Biochemist: The target is UPF0122 protein B0W44_07095, from Bacillales.

Target sequence: MLDKTTTFNLLYDFYRPLLKESQRTFMELYYVEDWSLGEIAEHYSISRQAVHDRIKRVEKALIAFESALRLVEKFEQRKKLVRELKQKLRTGTDISQIEQLLDRLLEID

Starting binder: PSVIIEDVIEILKMDYYKRRKIIKILKDLLEKMNDDDDDDDDDDEDSEEARERFIQILIRFLDRL

Structural biologist: Every structure and effect on binding here comes from computational prediction, not laboratory measurement.

Biochemist: Is M33→L, in the binder's first helix, predicted to enhance binding?

Structural biologist: No, predicted binding is about unaltered. Methionine rests against the target's I95. Leucine is also hydrophobic, but this design has no reliable pose, so whether it keeps that contact is uncertain. The starting binder remains the working design.

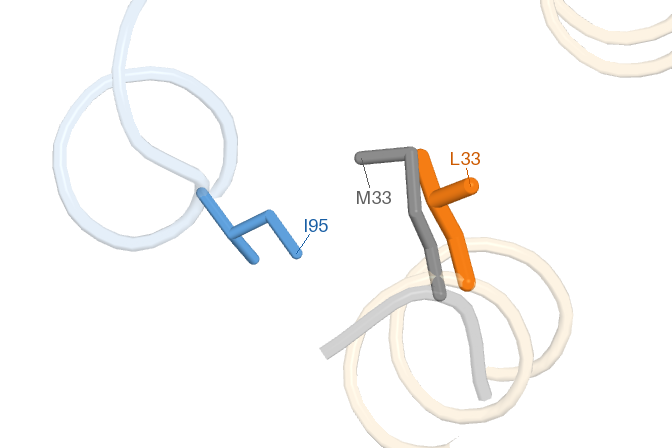
M33→L beside target I95, with the old side chain gray, the new one orange and target residues blue. Only one of the repeated predictions is pictured each time, with dashes for its possible hydrogen bonds; the discussion ignores those that don't recur across predictions.

Biochemist: Is predicted binding preserved, improved or reduced following I23→V in the same helix?

Structural biologist: Improved. Isoleucine touches the target's L102, L105 and L106. The smaller valine keeps L102 and L106, while the binder's L65 picks up L105 and its L62 reaches the target's K86. Trimming the side chain may let the binder settle better against these leucines. V23 joins the working design.

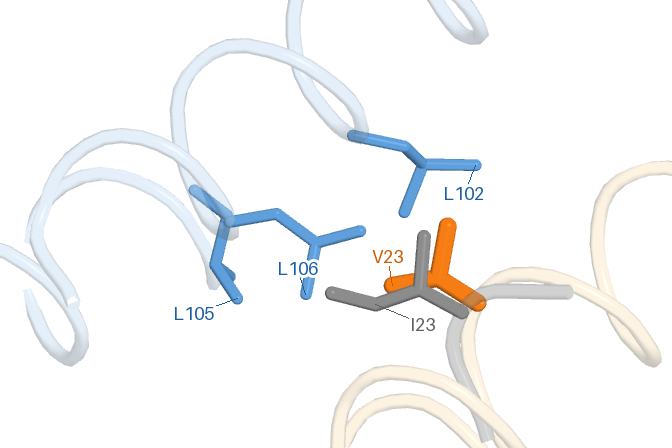
I23→V with target L102, L105 and L106.

Biochemist: Up, down or flat: how does Y16→E, also in the first helix, affect modelled binding?

Structural biologist: Up, and we keep it. Tyrosine lies against the target's D109, and so does glutamate, which brings negative charges close together. That would normally be unfavorable, so the contacts don't explain the gain.

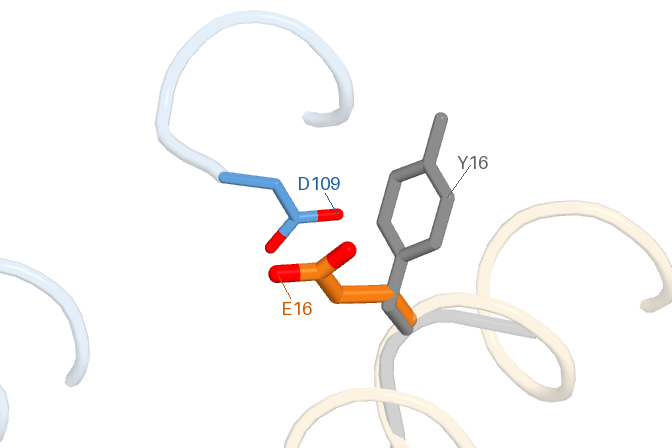
Y16→E with target D109.

Biochemist: How would you characterize the impact of K27→F, further along that helix, on the bound state?

Structural biologist: It is predicted to be strongly destabilized. Lysine lies against the target's E99 and forms a salt bridge with its D103. With phenylalanine, the binder cannot be placed reliably. An uncharged ring probably suits this acidic patch poorly, and K27 stays.

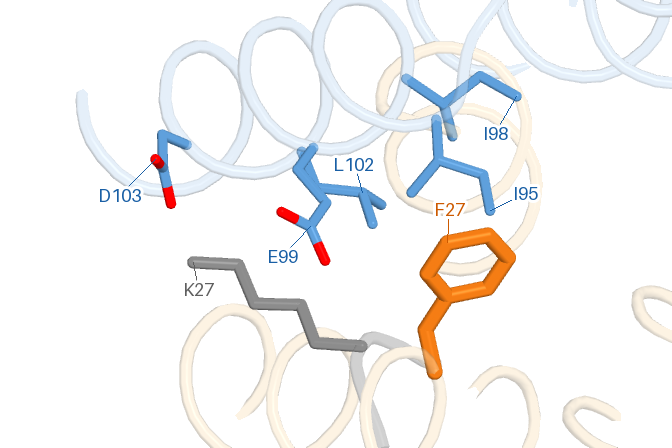
K27→F, overlaid on the earlier pose, with target I95, I98, E99, L102 and D103.

Biochemist: Does I4→P, in the binder's N-terminal loop, enhance predicted binding?

Structural biologist: Yes, it does. Isoleucine only grazes the target's P17 and L18, and proline makes no lasting contact. Its neighbors gain, though: binder S2 meets target L19, and binder V3 packs against target P17 and forms a backbone-to-backbone hydrogen bond with it. Proline may stiffen the loop into a helpful shape. P4 is carried forward.

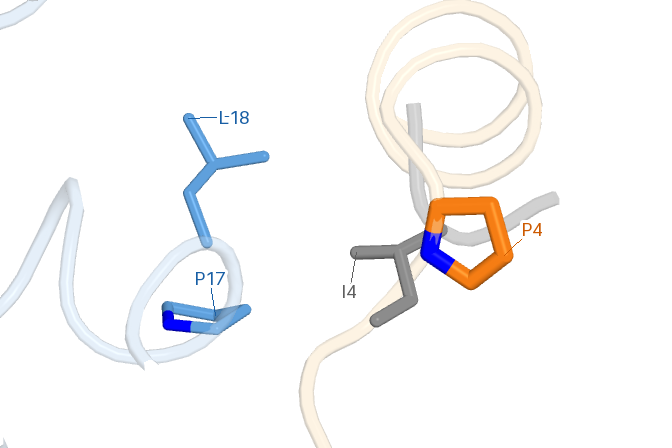
I4→P with target P17 and L18.

Biochemist: Following V23→T in the first helix, is binding expected to be preserved, improved or reduced?

Structural biologist: Greatly reduced. Valine nestles against the target's L102 and L106, whereas threonine yields no dependable pose. The two are nearly the same shape, so the likely problem is a hydroxyl replacing a methyl against a greasy surface. We keep valine.

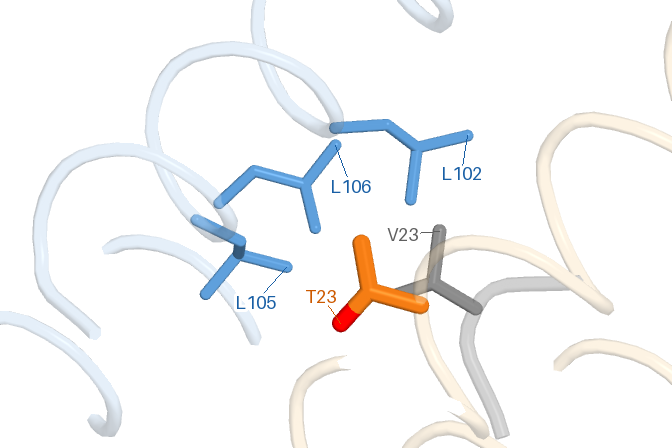
V23→T with target L102, L105 and L106.

Biochemist: Does R19→E, a turn earlier, send predicted binding up, down or leave it flat?

Structural biologist: Sharply down. Arginine forms a salt bridge with the target's D109 and lies against its R78, despite their shared charge. Glutamate might seem a better partner for R78, but the pose becomes uncertain. Turning the attraction to D109 into repulsion probably matters more. R19 stays.

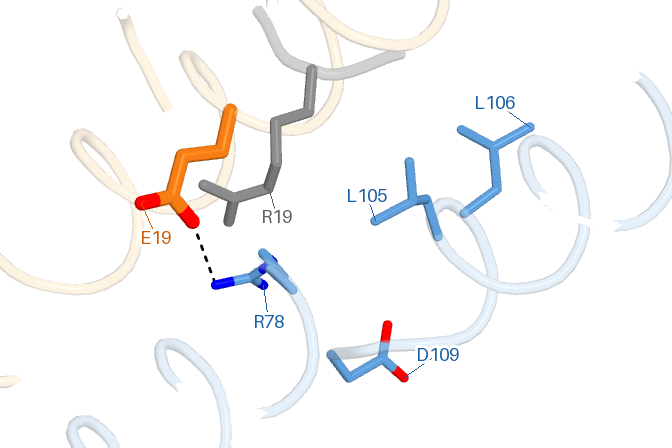
R19→E with target R78, L105, L106 and D109.

Biochemist: What does L30→M, late in the first helix, do to the bound state?

Structural biologist: It destabilizes it severely in the prediction. Leucine contacts the target's I95, and methionine leaves no trustworthy pose. Both are hydrophobic, so leucine's branched, less flexible shape may be what fits here. It remains in the working design.

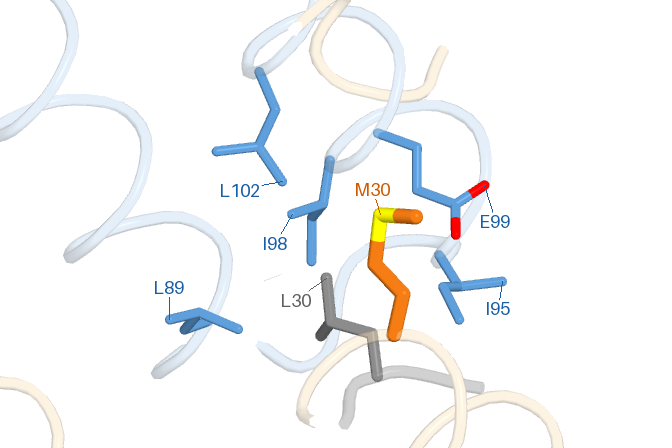
L30→M, overlaid on the earlier pose, with target L89, I95, I98, E99 and L102.

Biochemist: Is I5→P, at the start of the first helix, expected to enhance binding?

Structural biologist: No, it reduces predicted binding. Isoleucine packs against the target's L18, which proline only brushes. Unlike position 4, this position has a steady hydrophobic contact to lose, which may explain the different response to proline. I5 stays.

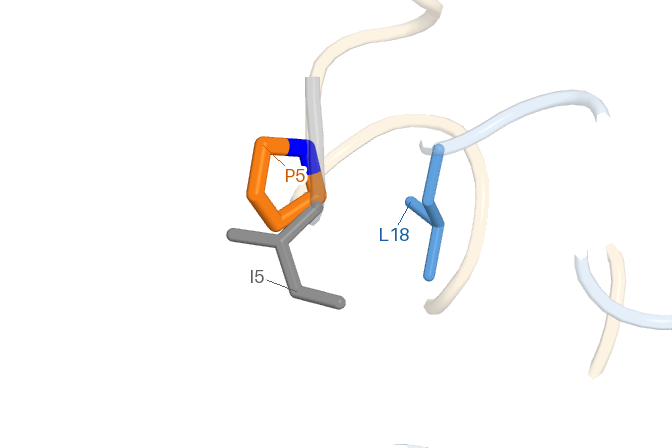
I5→P with target L18.

Biochemist: Is modelled binding preserved, improved or reduced with I59→E in the binder's second helix?

Structural biologist: Reduced, by a lot. Isoleucine lies against the target's K86. Glutamate could in principle pair with that lysine, yet no clear pose emerges. Lysine also has a long hydrocarbon stem, and the contact may depend on hydrophobic packing there. We retain I59.

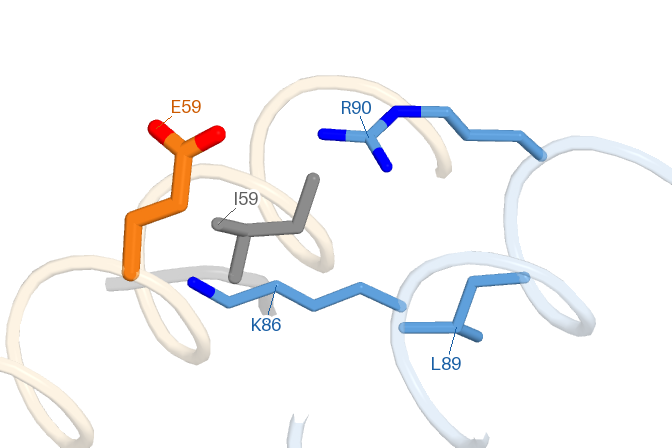
I59→E, overlaid on the earlier pose, with target K86, L89 and R90.

Biochemist: Up, down or flat for K27→L in the first helix?

Structural biologist: Far down, in the prediction. Leucine cannot reproduce lysine's salt bridge to the target's D103, and the binder's placement is again unreliable. Since it is smaller than phenylalanine, the missing charge looks a likelier cause than ring bulk. Lysine stays.

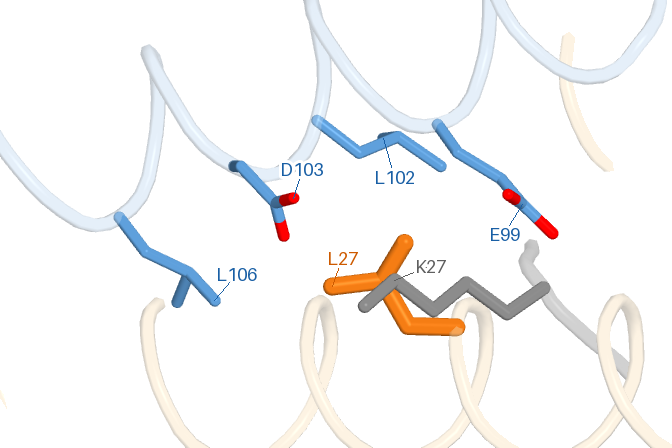
K27→L with target E99, L102, D103 and L106.

Biochemist: How does P1→L, at the binder's N-terminus, affect the bound state?

Structural biologist: The modelled complex is greatly destabilized. Proline skims the target's E21 and R24, while leucine skims its F65 instead. Binder S2 loses target L19 and binder R20 loses target L106, although the second helix gains some packing. These shifts don't readily explain so large a drop. P1 is retained.

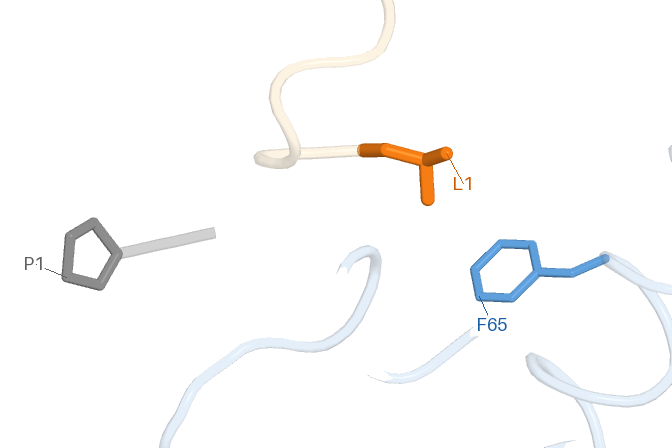
P1→L with target F65, the old binder overlaid on the new pose.

Biochemist: Does L62→V, in the second helix, enhance computed binding?

Structural biologist: No, it is essentially unaltered. Valine keeps leucine's contacts with the target's L85 and K86 and adds its V82. Nearby, binder I55 and I59 gain target L89 and R90, respectively. Either hydrophobic side chain seems to serve, and the working design keeps leucine.

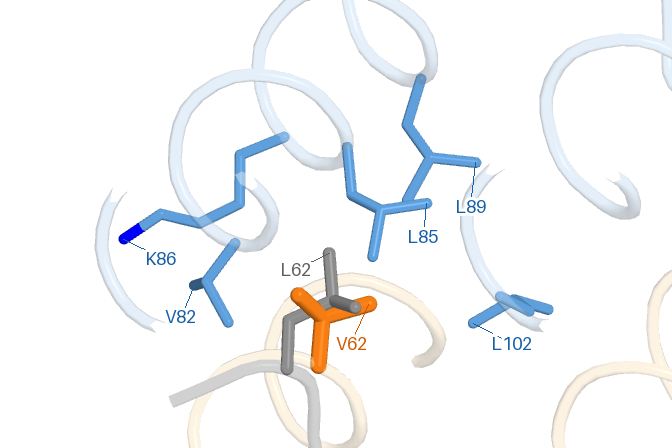
L62→V with target V82, L85, K86, L89 and L102.

Biochemist: Following E31→L, late in the first helix, is predicted binding preserved, improved or reduced?

Structural biologist: Heavily reduced. Glutamate sits near the target's E99, so the swap removes an apparent repulsion, but leucine finds no steady partner. Binder L62 and L65 lose target K86 and L105, while the first helix gains contacts elsewhere. The binder may sit less favorably, though the cause is unclear. E31 stays.

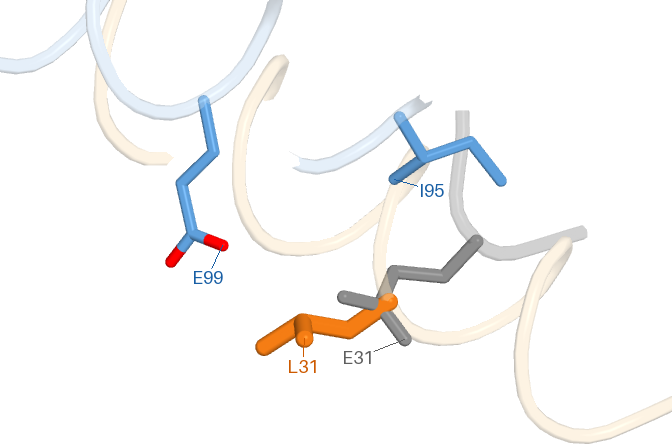
E31→L with target I95 and E99.

Biochemist: And V23→Q in that helix: up, down or flat?

Structural biologist: Predicted binding goes steeply down. Valine's packing against the target's L102 and L106 gives way to an uncertain pose. Glutamine is longer and polar; taken with threonine and isoleucine, it suggests this site prefers a small, nonpolar side chain. V23 remains.

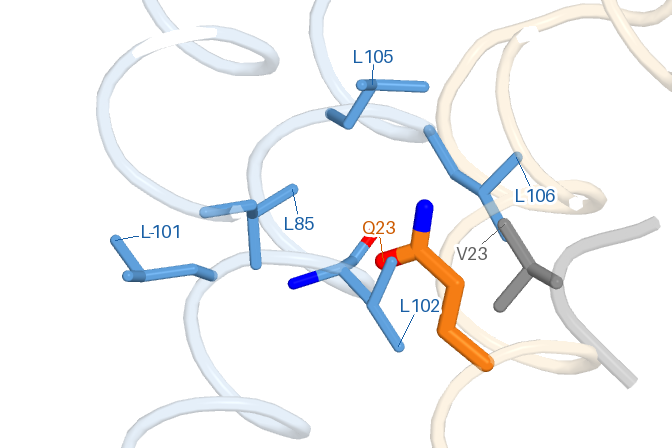
V23→Q, overlaid on the earlier pose, with target L85, L101, L102, L105 and L106.

Biochemist: How would you describe the impact of V8→F, early in the first helix, on the bound state?

Structural biologist: It is predicted to be stabilized. Valine reaches only the target's L18, whereas phenylalanine spans its Y15, P17, L18, L69 and L71. The ring appears to fill a hydrophobic pocket that valine leaves largely empty, outweighing binder S2's lost contact with target L19. F8 enters the working design.

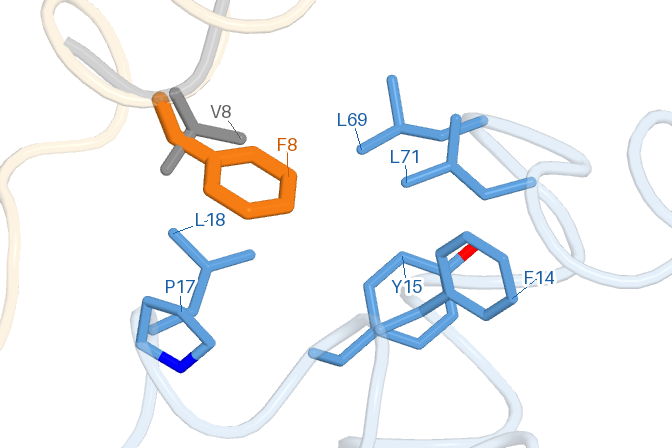
V8→F with target F14, Y15, P17, L18, L69 and L71.

Biochemist: With F8 in place, does K27→L enhance predicted binding?

Structural biologist: No, it reduces it sharply. The salt bridge to the target's D103 disappears, and leucine makes no stable contact. The pose shifts, with binder M33 and N34 leaving target I95 and binder I59 leaving target K86. Lysine seems to hold this region in register, and we keep it.

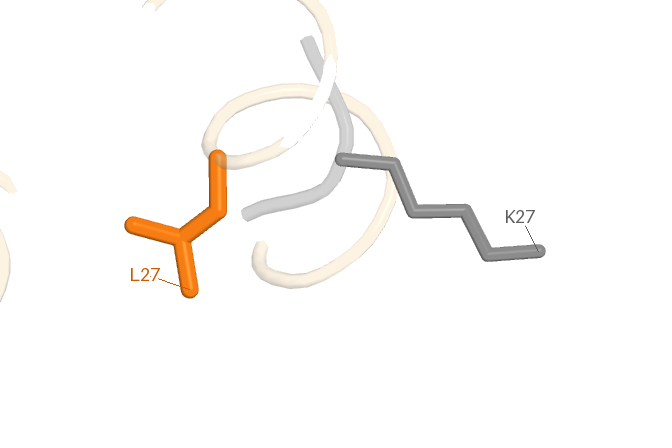
K27→L, the old binder overlaid on the new pose, with no target residue near enough to draw.

Biochemist: Is binding expected to be preserved, improved or reduced after S2→P in the N-terminal loop?

Structural biologist: Preserved. Serine lightly touches the target's P17 through K20 and its R24. Proline packs more firmly against target L19 and K20, but that brings no clear predicted benefit, so serine stays.

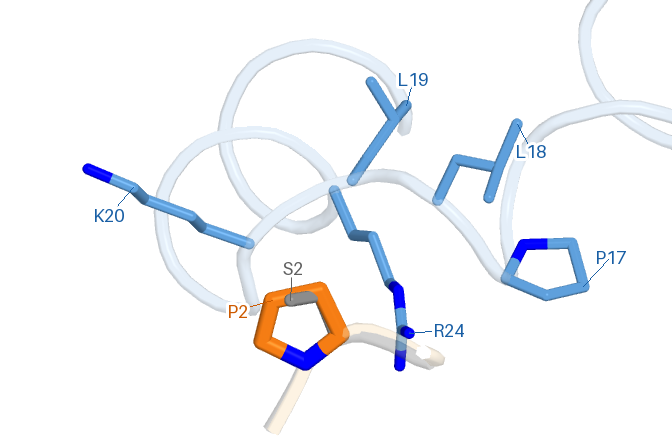
S2→P with target P17, L18, L19, K20 and R24.

Biochemist: Up, down or flat: what does F54→L in the second helix do to modelled binding?

Structural biologist: Flat. Neither side chain makes steady contact with the target, which probably explains the tolerance. Binder S2 and L30 regain target L19 and I95, respectively, to little effect. The working design keeps F54.

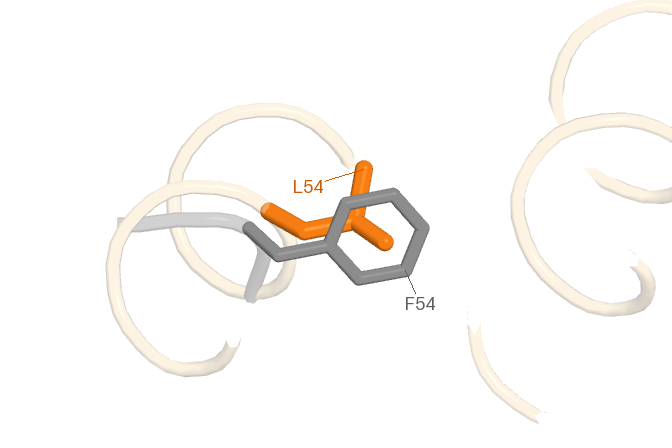
F54→L, with no target residue near enough to draw.

Biochemist: Which design comes out best overall?

Structural biologist: The one carrying I4→P + V8→F + Y16→E + I23→V. It is predicted to bind far better than the starting binder, with a confidently modelled interface.

Its sequence: PSVPIEDFIEILKMDEYKRRKIVKILKDLLEKMNDDDDDDDDDDEDSEEARERFIQILIRFLDRL

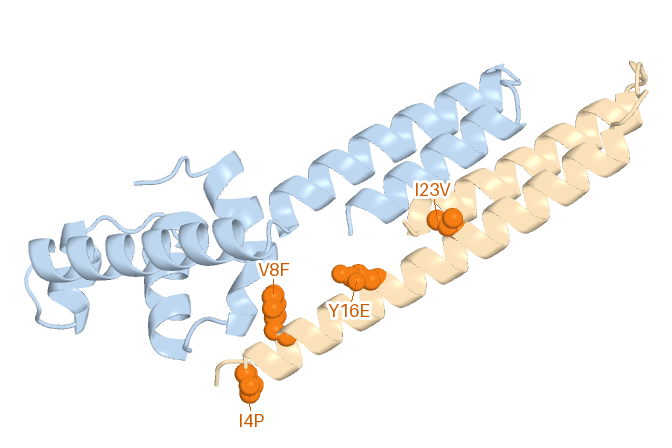
The final complex, with the target pale blue, the binder pale orange and side chains that differ from the start as orange spheres.

Biochemist: What does this target want from a binder?

Structural biologist: The predictions favor hydrophobic side chains of the right size, flanked by salt bridges. Near the binder's N-terminus, that means an aromatic ring at 8 for the target's pocket around Y15, L18, L69 and L71, isoleucine at 5 against target L18, and proline at 4, which may position binder V3 for its backbone hydrogen bond.

Further along, they favor a small nonpolar residue at 23 against target L102 and L106, leucine at 30 near target I95 and I98, and positive charges at 19 and 27 for target D109 and D103. In the second helix, hydrophobic residues at 59 and 62 suit the target's K86 and L85, with leucine or valine acceptable at 62.

The predictions argue against polar residues at 23, glutamate at 19 or 59, hydrophobic replacements at 27, methionine at 30, proline at 5 and leucine at 1. They also caution against judging by nearby charges alone: the binder's E16 and E31 are both favored over the alternatives tried, even though each can sit beside an acidic target residue.